Engineer: The target is a HIT domain-containing protein: MREDASLNSVQRENDTCYVRLDNYPAAEGHVEVVPKRHVVSFFELTPREVLDAYALLVESQAELNSTHQPDGYTIGVNEGRAAGRTIDHLHIHLVPRHDGDVADPRGGIRQVLPGPSPDEWAG

The starting nanobody, numbered sequentially like the target, is: EVQLVESGGGLVQPGRSLTLSCAASGFDVSSYITGWYRQAPGKQRELVAAIFRSVTLEADSVKGRFTISRDNAKNSIYLQMNSLRPEDTALYYCAADLFTRGGEDYWGQGTQVTVSS

Predicted starting complex, target first:
């Protein structure tokens, strides 16, 4: 079982998953949905865990809409060390985004790798 | 206050069908995970089916025979049970997960289903 900072970081939970505040938030309101079972990979989730995780993402997004009024969200998983996993327990990140929080947000997930400029493929 | 009230249980012969109903109050069934659990004498309570938005999940033991559904206008969920078997005999509970910090589930009182010749 992965150690969490404290019970006070847990925002909500259901049968198989819980939501916690990220310890090193990328933005104000950044939370993680985490399975209670010790599972490392997103692809090892059971169907029940998938349902539970999705429900917590939906509820967390509704709360963040009320409290932070973001313009969008980045949702993701760092699957494997090559993709930046540092802890061997699955975290599904929910990051509220606001217009202007980066200079050019186009492409989103593409920016984790050095690749073609958005000007080359987006216009 | 949250309440869940099941109905529709009874005694039926093998191979027949029943529809269980669960009327909810105190929350919107469309906003939370809701579902059906059952407990046979001497056995652990087990998930039968769950629904959240457009996604449903049925336990392997009932897949193809039982179908969960929701009626948002009536704030109710249903379990259509076809091709009933003696092994389906149990007390059936409606349940809801309101995503509280304490992780509490809310439960109905249960409705008995008995499948017997």
């Amino acid at each position: 079982m992965r150690e969490d900072a404290s019970l006070n970081s847990v925002q909500r939970e259901n049968d198989t998953c819980y939501v916690r505040l990220d310890n090193y938030p990328a933005a104000e309101g950044h939370v993680e949905v985490v399975p209670k079972r010790h599972v490392v990979s997103f692809f090892e989730l059971t169907p029940r865990e998938v349902l539970d995780a999705y429900a917590l993402l939906v509820e967390s997004q509704a709360e963040l809409n009320s409290t932070h009024q973001p313009d969008g969200y980045t949702i993701g998983v760092n699957e494997g060390r090559a993709a930046g996993r540092t802890i061997d327990h699955l975290h599904i990140h929910l990051v509220p985004r606001h217009d202007g929080d980066v200079a050019d947000p186009r492409g989103g997930i593409r920016q984790v790798l050095p690749g073609p400029s958005p000007d080359e493929w987006a216009g | 206050e949250v309440q869940l009230v099941e109905s529709g249980g009874g005694l039926v012969q093998p191979g027949r069908s029943l529809t269980l109903s669960c009327a909810a109050s105190g929350f919107d069934v469309s906003s939370y995970i809701t579902g059906w659990y059952r407990q046979a004498p001497g056995k652990q309570r087990e998930l039968v089916a769950a629904i959240f938005r457009s996604v449903t999940l049925e336990a392997d033991s009932v897949k193809g025979r039982f179908t969960i559904s929701r009626d948002n206008a009536k704030n109710s969920i249903y379990l259509q049970m076809n091709s009933l078997r003696p092994e389906d005999t149990a007390l059936y509970y409606c349940a809801a997960d309101l995503f509280t910090r304490g992780g509490e589930d809310y439960w109905g009182q249960g409705t008995q289903v008995t499948v017997s010749s």

Analyst: All structures and outcomes here come from computation, not from experimental measurement.

Engineer: What does p.Leu57Ile/p.Asp97Glu/p.Phe99Val/p.Thr100Ser do to the binder?

Analyst: It is predicted to be strongly beneficial and becomes the parent sequence. In CDR2, Ile57 adds target Pro47 and Leu51 to leucine's contact with Arg48. In CDR3, Glu97 gains a salt bridge to target Arg48, though it stays near the like-charged Asp15. Val99 keeps target Ala55 and Glu59, adds Leu56 and makes a backbone hydrogen bond to Asn14. Ser100 meets target Arg12 and hydrogen-bonds to Glu59, whereas threonine only grazed Eli13's side of the loop. No single substitution can take the credit.

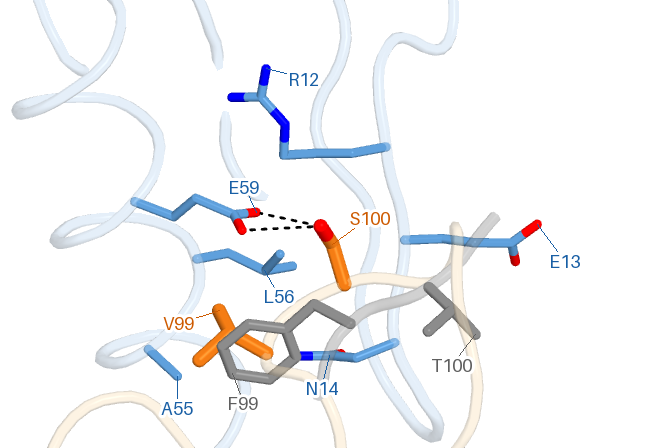
Substitutions p.Phe99Val/p.Thr100Ser, old side chains gray and new orange, with target Arg12, Asn14, Ala55 and Glu59 in blue. Each close-up shows one of several predicted models, with close polar atoms joined by dashes; some don't hold up in repeat predictions, and the text doesn't count them.

Engineer: What about p.Leu98His/p.Gly102Ala in CDR3?

Analyst: The pair is predicted to be helpful and is carried forward. Neither position held the target steadily before. Ala102 now rests against target Glu13 with a hydrogen bond between their backbones, while His98 brushes target Asn14 and Glu59. Binder Ser100 also gains a backbone bond to that Glu13. Replacing a flexible glycine may steady the loop.

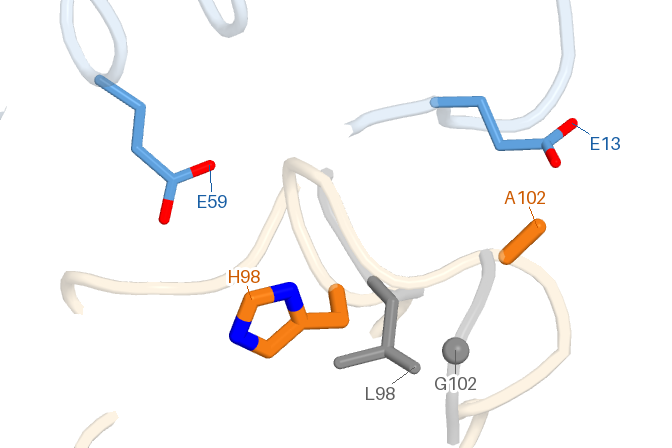
Substitutions p.Leu98His/p.Gly102Ala with target Glu13 and Glu59.

Engineer: And p.Ile57Trp/p.Arg101Lys?

Analyst: That is predicted to be very harmful, so the parent sequence stays. Lys101 preserves arginine's backbone bond to target Glu13, but Trp57 loses target Arg48 and Leu51, keeping only Pro47. Binder Ser100 loses its hydrogen bonds too. The bulky indole probably fits poorly against this helix.

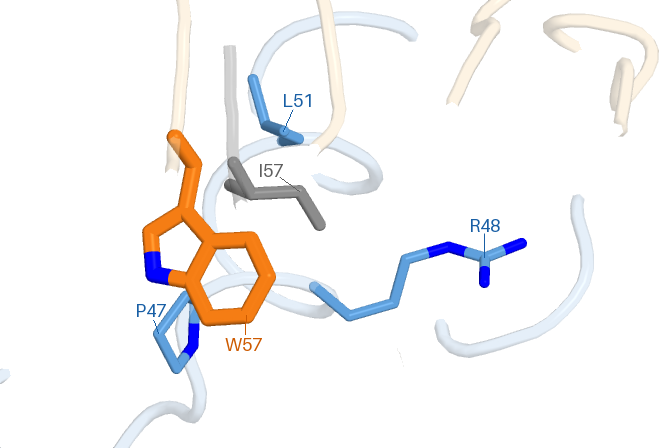
Substitution p.Ile57Trp with target Pro47, Arg48 and Leu51.

Engineer: How does p.Glu97Asp/p.His98Ile fare?

Analyst: It is predicted to be strongly deleterious and is dropped. The shorter Asp97 loses the salt bridge to target Arg48 while remaining near Asp15, and Ile98 gives up histidine's light contacts. Binder Asp105 also approaches target Asp15, so the balance plausibly shifts toward repulsion.

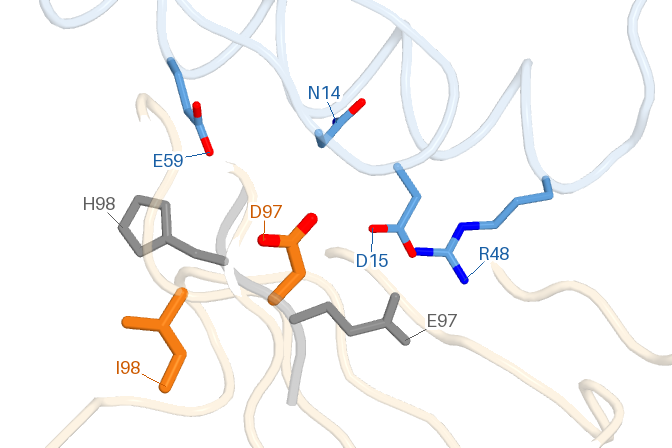
Substitutions p.Glu97Asp/p.His98Ile with target Asn14, Asp15, Arg48 and Glu59.

Engineer: What happens with p.Val55Tyr/p.His98Leu?

Analyst: This round is predicted to be very harmful and is discarded. Binder Val55 lay against target Leu51 and Tyr54, but the variant cannot be placed reliably. Since earlier designs accommodate Leu98, the large tyrosine in CDR2 is the likelier cause.

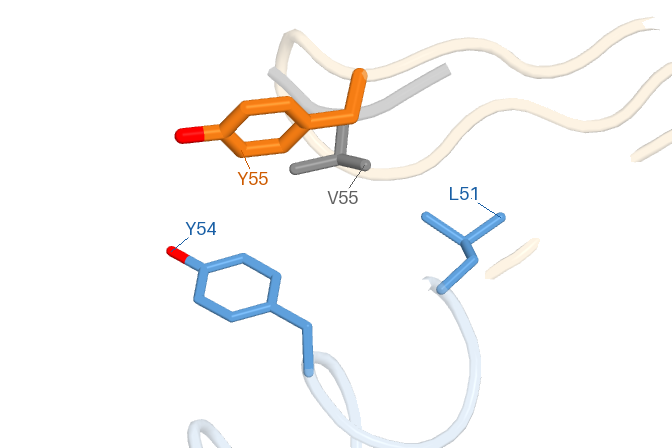
Substitution p.Val55Tyr with target Leu51 and Tyr54.

Engineer: And p.Ile33Phe/p.Ile51Asn/p.Phe52Ile/p.Glu97Trp?

Analyst: The set is predicted to be highly deleterious and is not kept. In the parent sequence, Ile33 of CDR1 and Phe52 of CDR2 cover the target helix around Leu51 and Ala55, with binder Ile51 at the margin. Tryptophan cannot replace Glu97's salt bridge, but without a dependable model of the complex, the cause stays open.

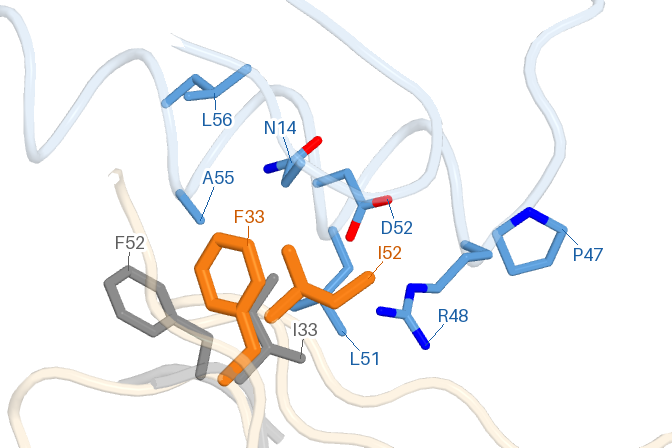
Substitutions p.Ile33Phe/p.Phe52Ile with target Leu51, Asp52 and Ala55.

Engineer: What about p.Glu104Leu/p.Asp105Thr?

Analyst: It is predicted to be beneficial and becomes the parent sequence. Neither CDR3 position has a lasting target contact before or after, so direct contacts do not explain the gain. Elsewhere, binder Glu97 is no longer close to target Asp15, Val99 regains target Leu56, and Ile33 loses target Leu51 and Asp52. Removing two negative charges may suit this acidic surface.

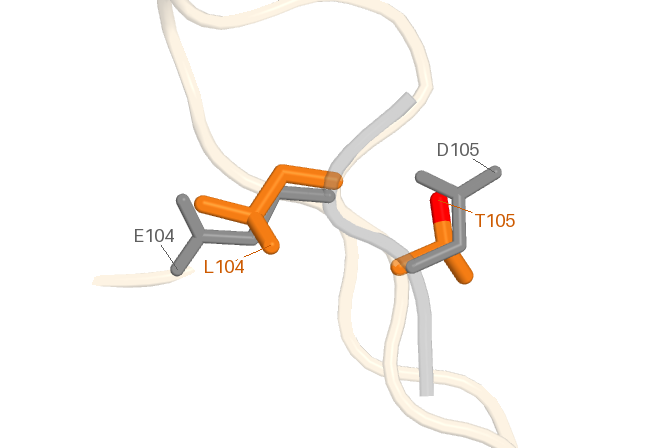
Substitutions p.Glu104Leu/p.Asp105Thr, with no target residue near enough to draw.

Engineer: How about p.Phe52Tyr/p.Ile57Phe/p.Glu97Asp/p.Thr105Ser?

Analyst: This is predicted to be very harmful and is set aside. Binder positions 52 and 57 both lose target Leu51, which may leave that hydrophobic side chain poorly covered. Asp97 manages the salt bridge to target Arg48 here, but sits near Asp15 again. Ser105, like threonine, stays off the target.

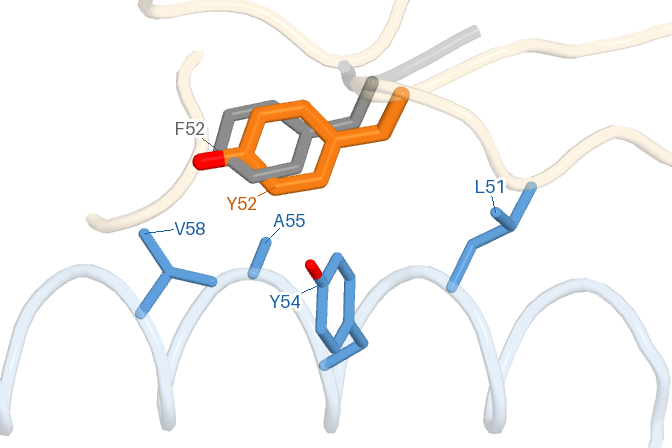
Substitution p.Phe52Tyr with target Leu51, Tyr54, Ala55 and Val58.

Engineer: What does p.Ile33Phe/p.Arg53Met do?

Analyst: It is predicted to be strongly deleterious, leaving the parent sequence unchanged. Binder Ile33 touched target Ala55, and Arg53 lay along target Tyr54 and Val58. A phenyl ring might crowd the helix, but the variant has no trustworthy placement to show this.

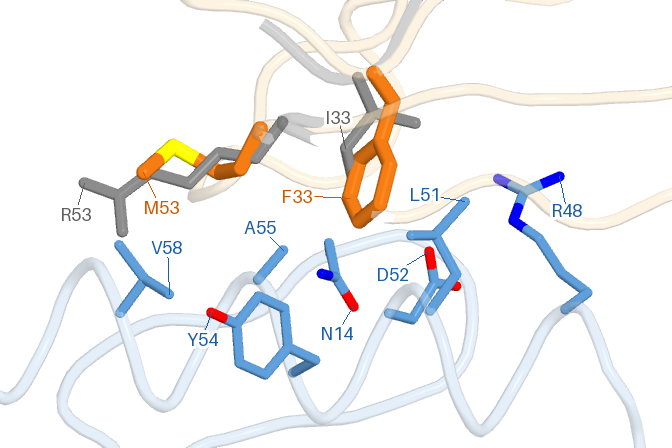
Substitutions p.Ile33Phe/p.Arg53Met with target Tyr54, Ala55 and Val58.

Engineer: And p.Val55Leu/p.Ile57Val?

Analyst: The pair is predicted to be neutral and is not adopted. Leu55 retains target Leu51 and Tyr54, while Val57 retains target Pro47, Arg48 and Leu51. Modest aliphatic exchanges seem tolerated when this patch stays covered.

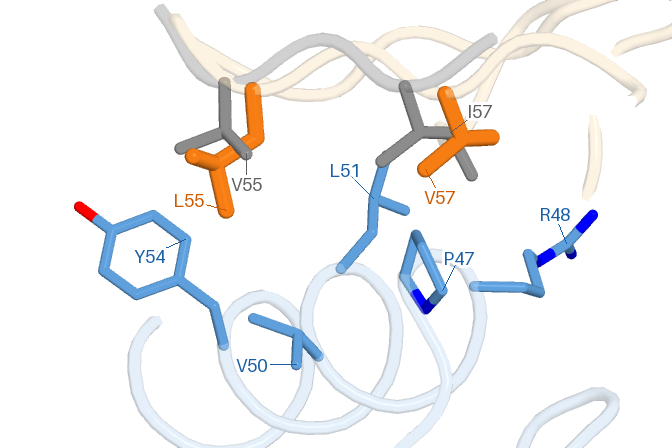
Substitutions p.Val55Leu/p.Ile57Val with target Pro47, Arg48, Leu51 and Tyr54.

Engineer: What comes of p.Phe52Met/p.Ser100His?

Analyst: It is predicted to be very harmful and is dropped. Met52 reaches the same residues as phenylalanine. His100 trades serine's hydrogen bond to target Glu59 for one to Arg12, and binder Val99 loses target Leu56. These small shifts do not readily explain so large a decline.

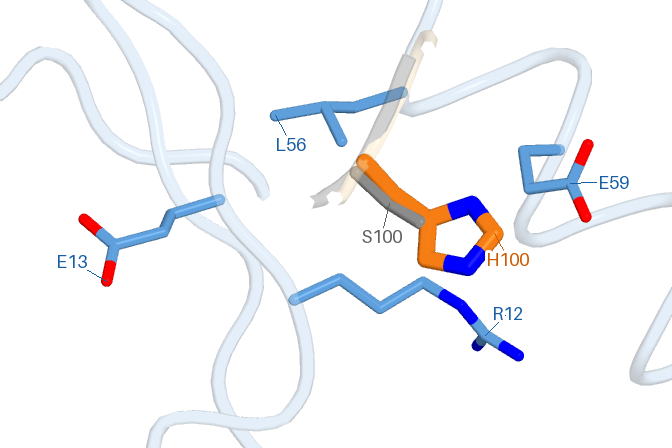
Substitution p.Ser100His with target Arg12, Glu13 and Glu59.

Engineer: And p.Phe52Arg/p.Ile57Glu?

Analyst: That round is predicted to be highly deleterious and is discarded. No reliable arrangement of the complex emerges. Both original side chains covered target Leu51, and burying charges against such a nonpolar surface is probably costly.

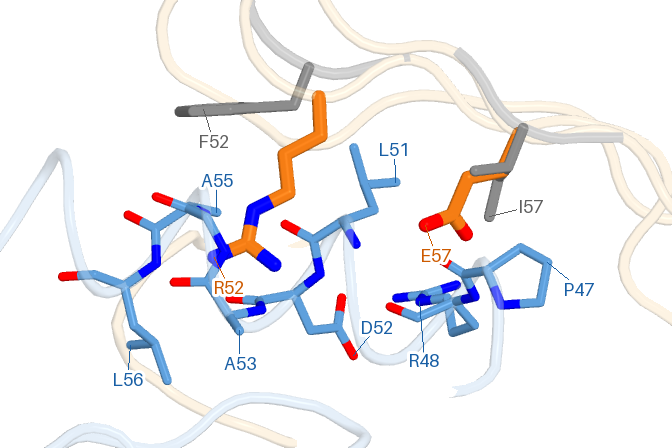
Substitutions p.Phe52Arg/p.Ile57Glu with target Pro47, Leu51 and Tyr54.

Engineer: How does p.Ile33Ser/p.Ile57Gln do?

Analyst: It is predicted to be strongly harmful, so the parent sequence stands. The isoleucines offered nonpolar surface to target Ala55 and Leu51, respectively. Polar replacements may weaken that packing, though the variant's position is too uncertain to tell.

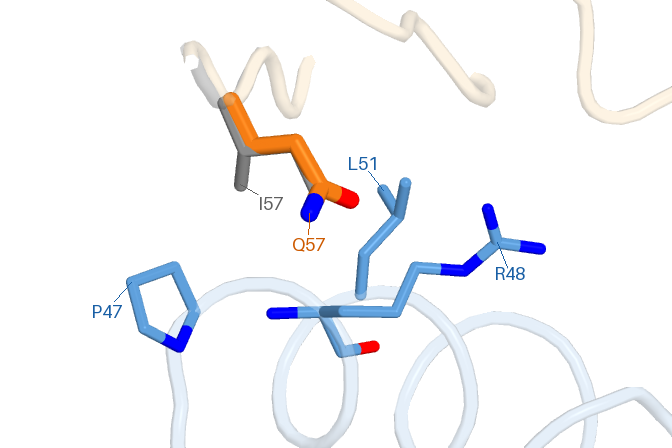
Substitution p.Ile57Gln with target Pro47, Arg48 and Leu51.

Engineer: What about p.Ile57Glu/p.Ala102His?

Analyst: The pair is predicted to be very deleterious and is not kept. His102 retains alanine's backbone bond to target Glu13 and adds hydrogen bonds to target Asn14 and Lys36. Glu57, however, loses target Leu51 and forms no salt bridge with Arg48. The added bonds may not repay the lost hydrophobic contact.

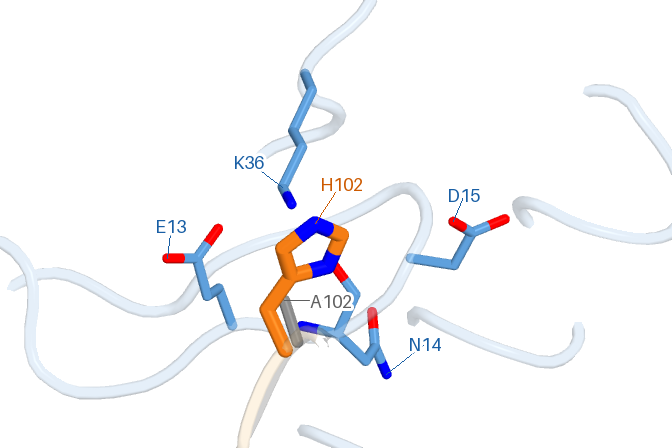
Substitution p.Ala102His with target Glu13, Asn14 and Lys36.

Engineer: And p.Ile51Leu/p.Ile57Leu/p.Val99Leu/p.Ala102Trp?

Analyst: This set is predicted to be highly harmful and is dropped. The binder has no credible placement, so new contacts are unknown. Its Val99 and Ala102 both sat against target Asn14, where larger side chains might disrupt the close backbone approach.

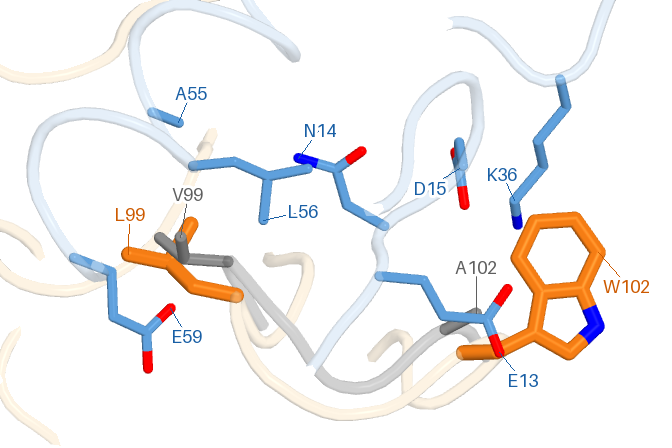
Substitutions p.Val99Leu/p.Ala102Trp with target Glu13, Asn14, Ala55 and Glu59.

Engineer: What does p.Val99Tyr/p.Ser100His do?

Analyst: It is predicted to be strongly deleterious and is set aside. Of valine's partners, Tyr99 keeps only target Glu59. His100 loses serine's hydrogen bonds to target Glu13 and Glu59, and binder Arg101 loses its backbone bond as well. The larger rings probably push CDR3 away from the target loop.

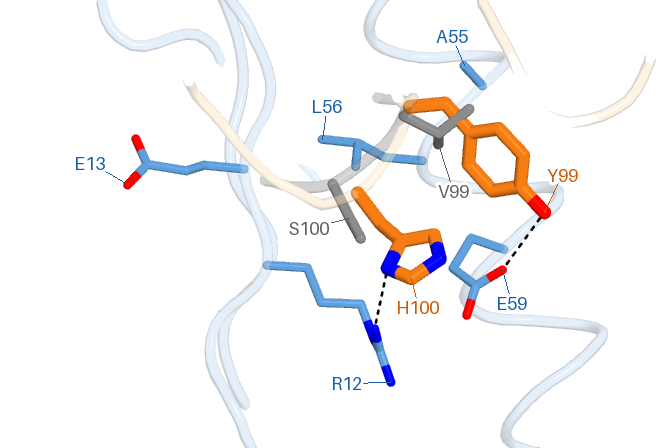
Substitutions p.Val99Tyr/p.Ser100His with target Arg12, Glu13 and Glu59.

Engineer: And p.Ile51Leu/p.Ile57Trp?

Analyst: That is predicted to be very harmful and is not adopted. The complex cannot be modelled with confidence. Binder Ile51 only skimmed target Leu51, whereas Ile57 was well engaged, so suspicion again falls on tryptophan, though it is never tried alone.

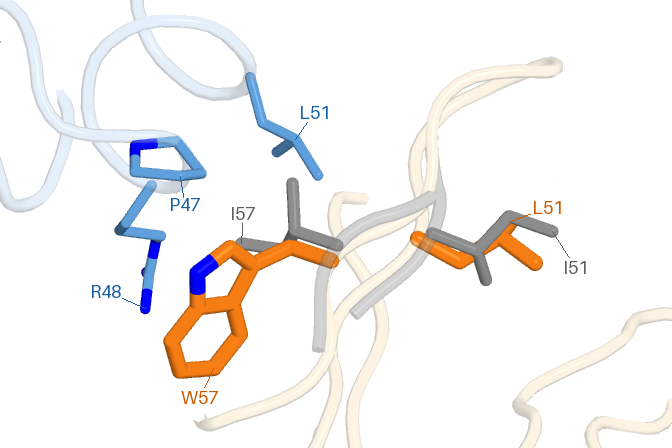
Substitutions p.Ile51Leu/p.Ile57Trp with target Pro47, Arg48 and Leu51.

Engineer: Which design comes out best?

Analyst: The one carrying p.Leu57Ile/p.Asp97Glu/p.Leu98His/p.Phe99Val/p.Thr100Ser/p.Gly102Ala/p.Glu104Leu/p.Asp105Thr. Together these are predicted to be strongly beneficial relative to the start, with a confidently modelled interface.

Its sequence is: EVQLVESGGGLVQPGRSLTLSCAASGFDVSSYITGWYRQAPGKQRELVAAIFRSVTIEADSVKGRFTISRDNAKNSIYLQMNSLRPEDTALYYCAAEHVSRAGLTYWGQGTQVTVSS

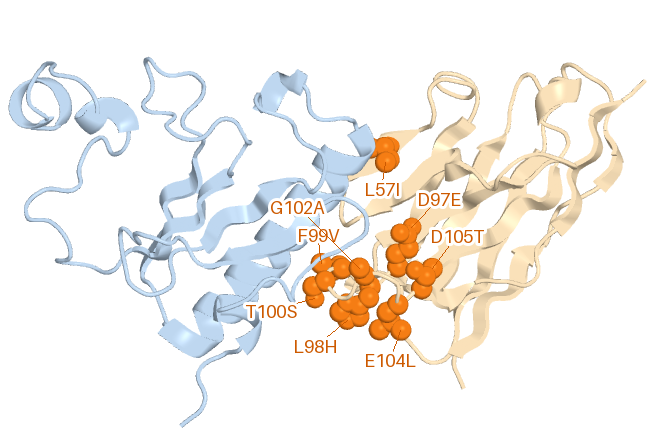
The final complex, target pale blue and binder pale orange, with side chains that differ from the start as orange spheres.

Engineer: What does this target want from a binder?

Analyst: The predictions favor hydrophobic cover along the target helix from Pro47 to Val58, especially at Leu51. The binder supplies it with Ile33, Phe52 and modest aliphatic side chains at 55 and 57, with Arg53 lying alongside. Binder Tyr37, in the framework, hydrogen-bonds to target Arg48, and Glu97 adds a salt bridge to it.

In CDR3, they favor compact Val99, Ser100 and Ala102, which appear to let the backbone bond to target Glu13 and Asn14 while serine reaches Glu59. Uncharged residues at binder 104 and 105 are favored as a pair. The predictions disfavor aromatic or polar residues at binder position 57, replacing Ile33 or Phe52, enlarging 99, 100 or 102, and negative charge near target Asp15. Because every round combines substitutions, each single-position preference remains an inference.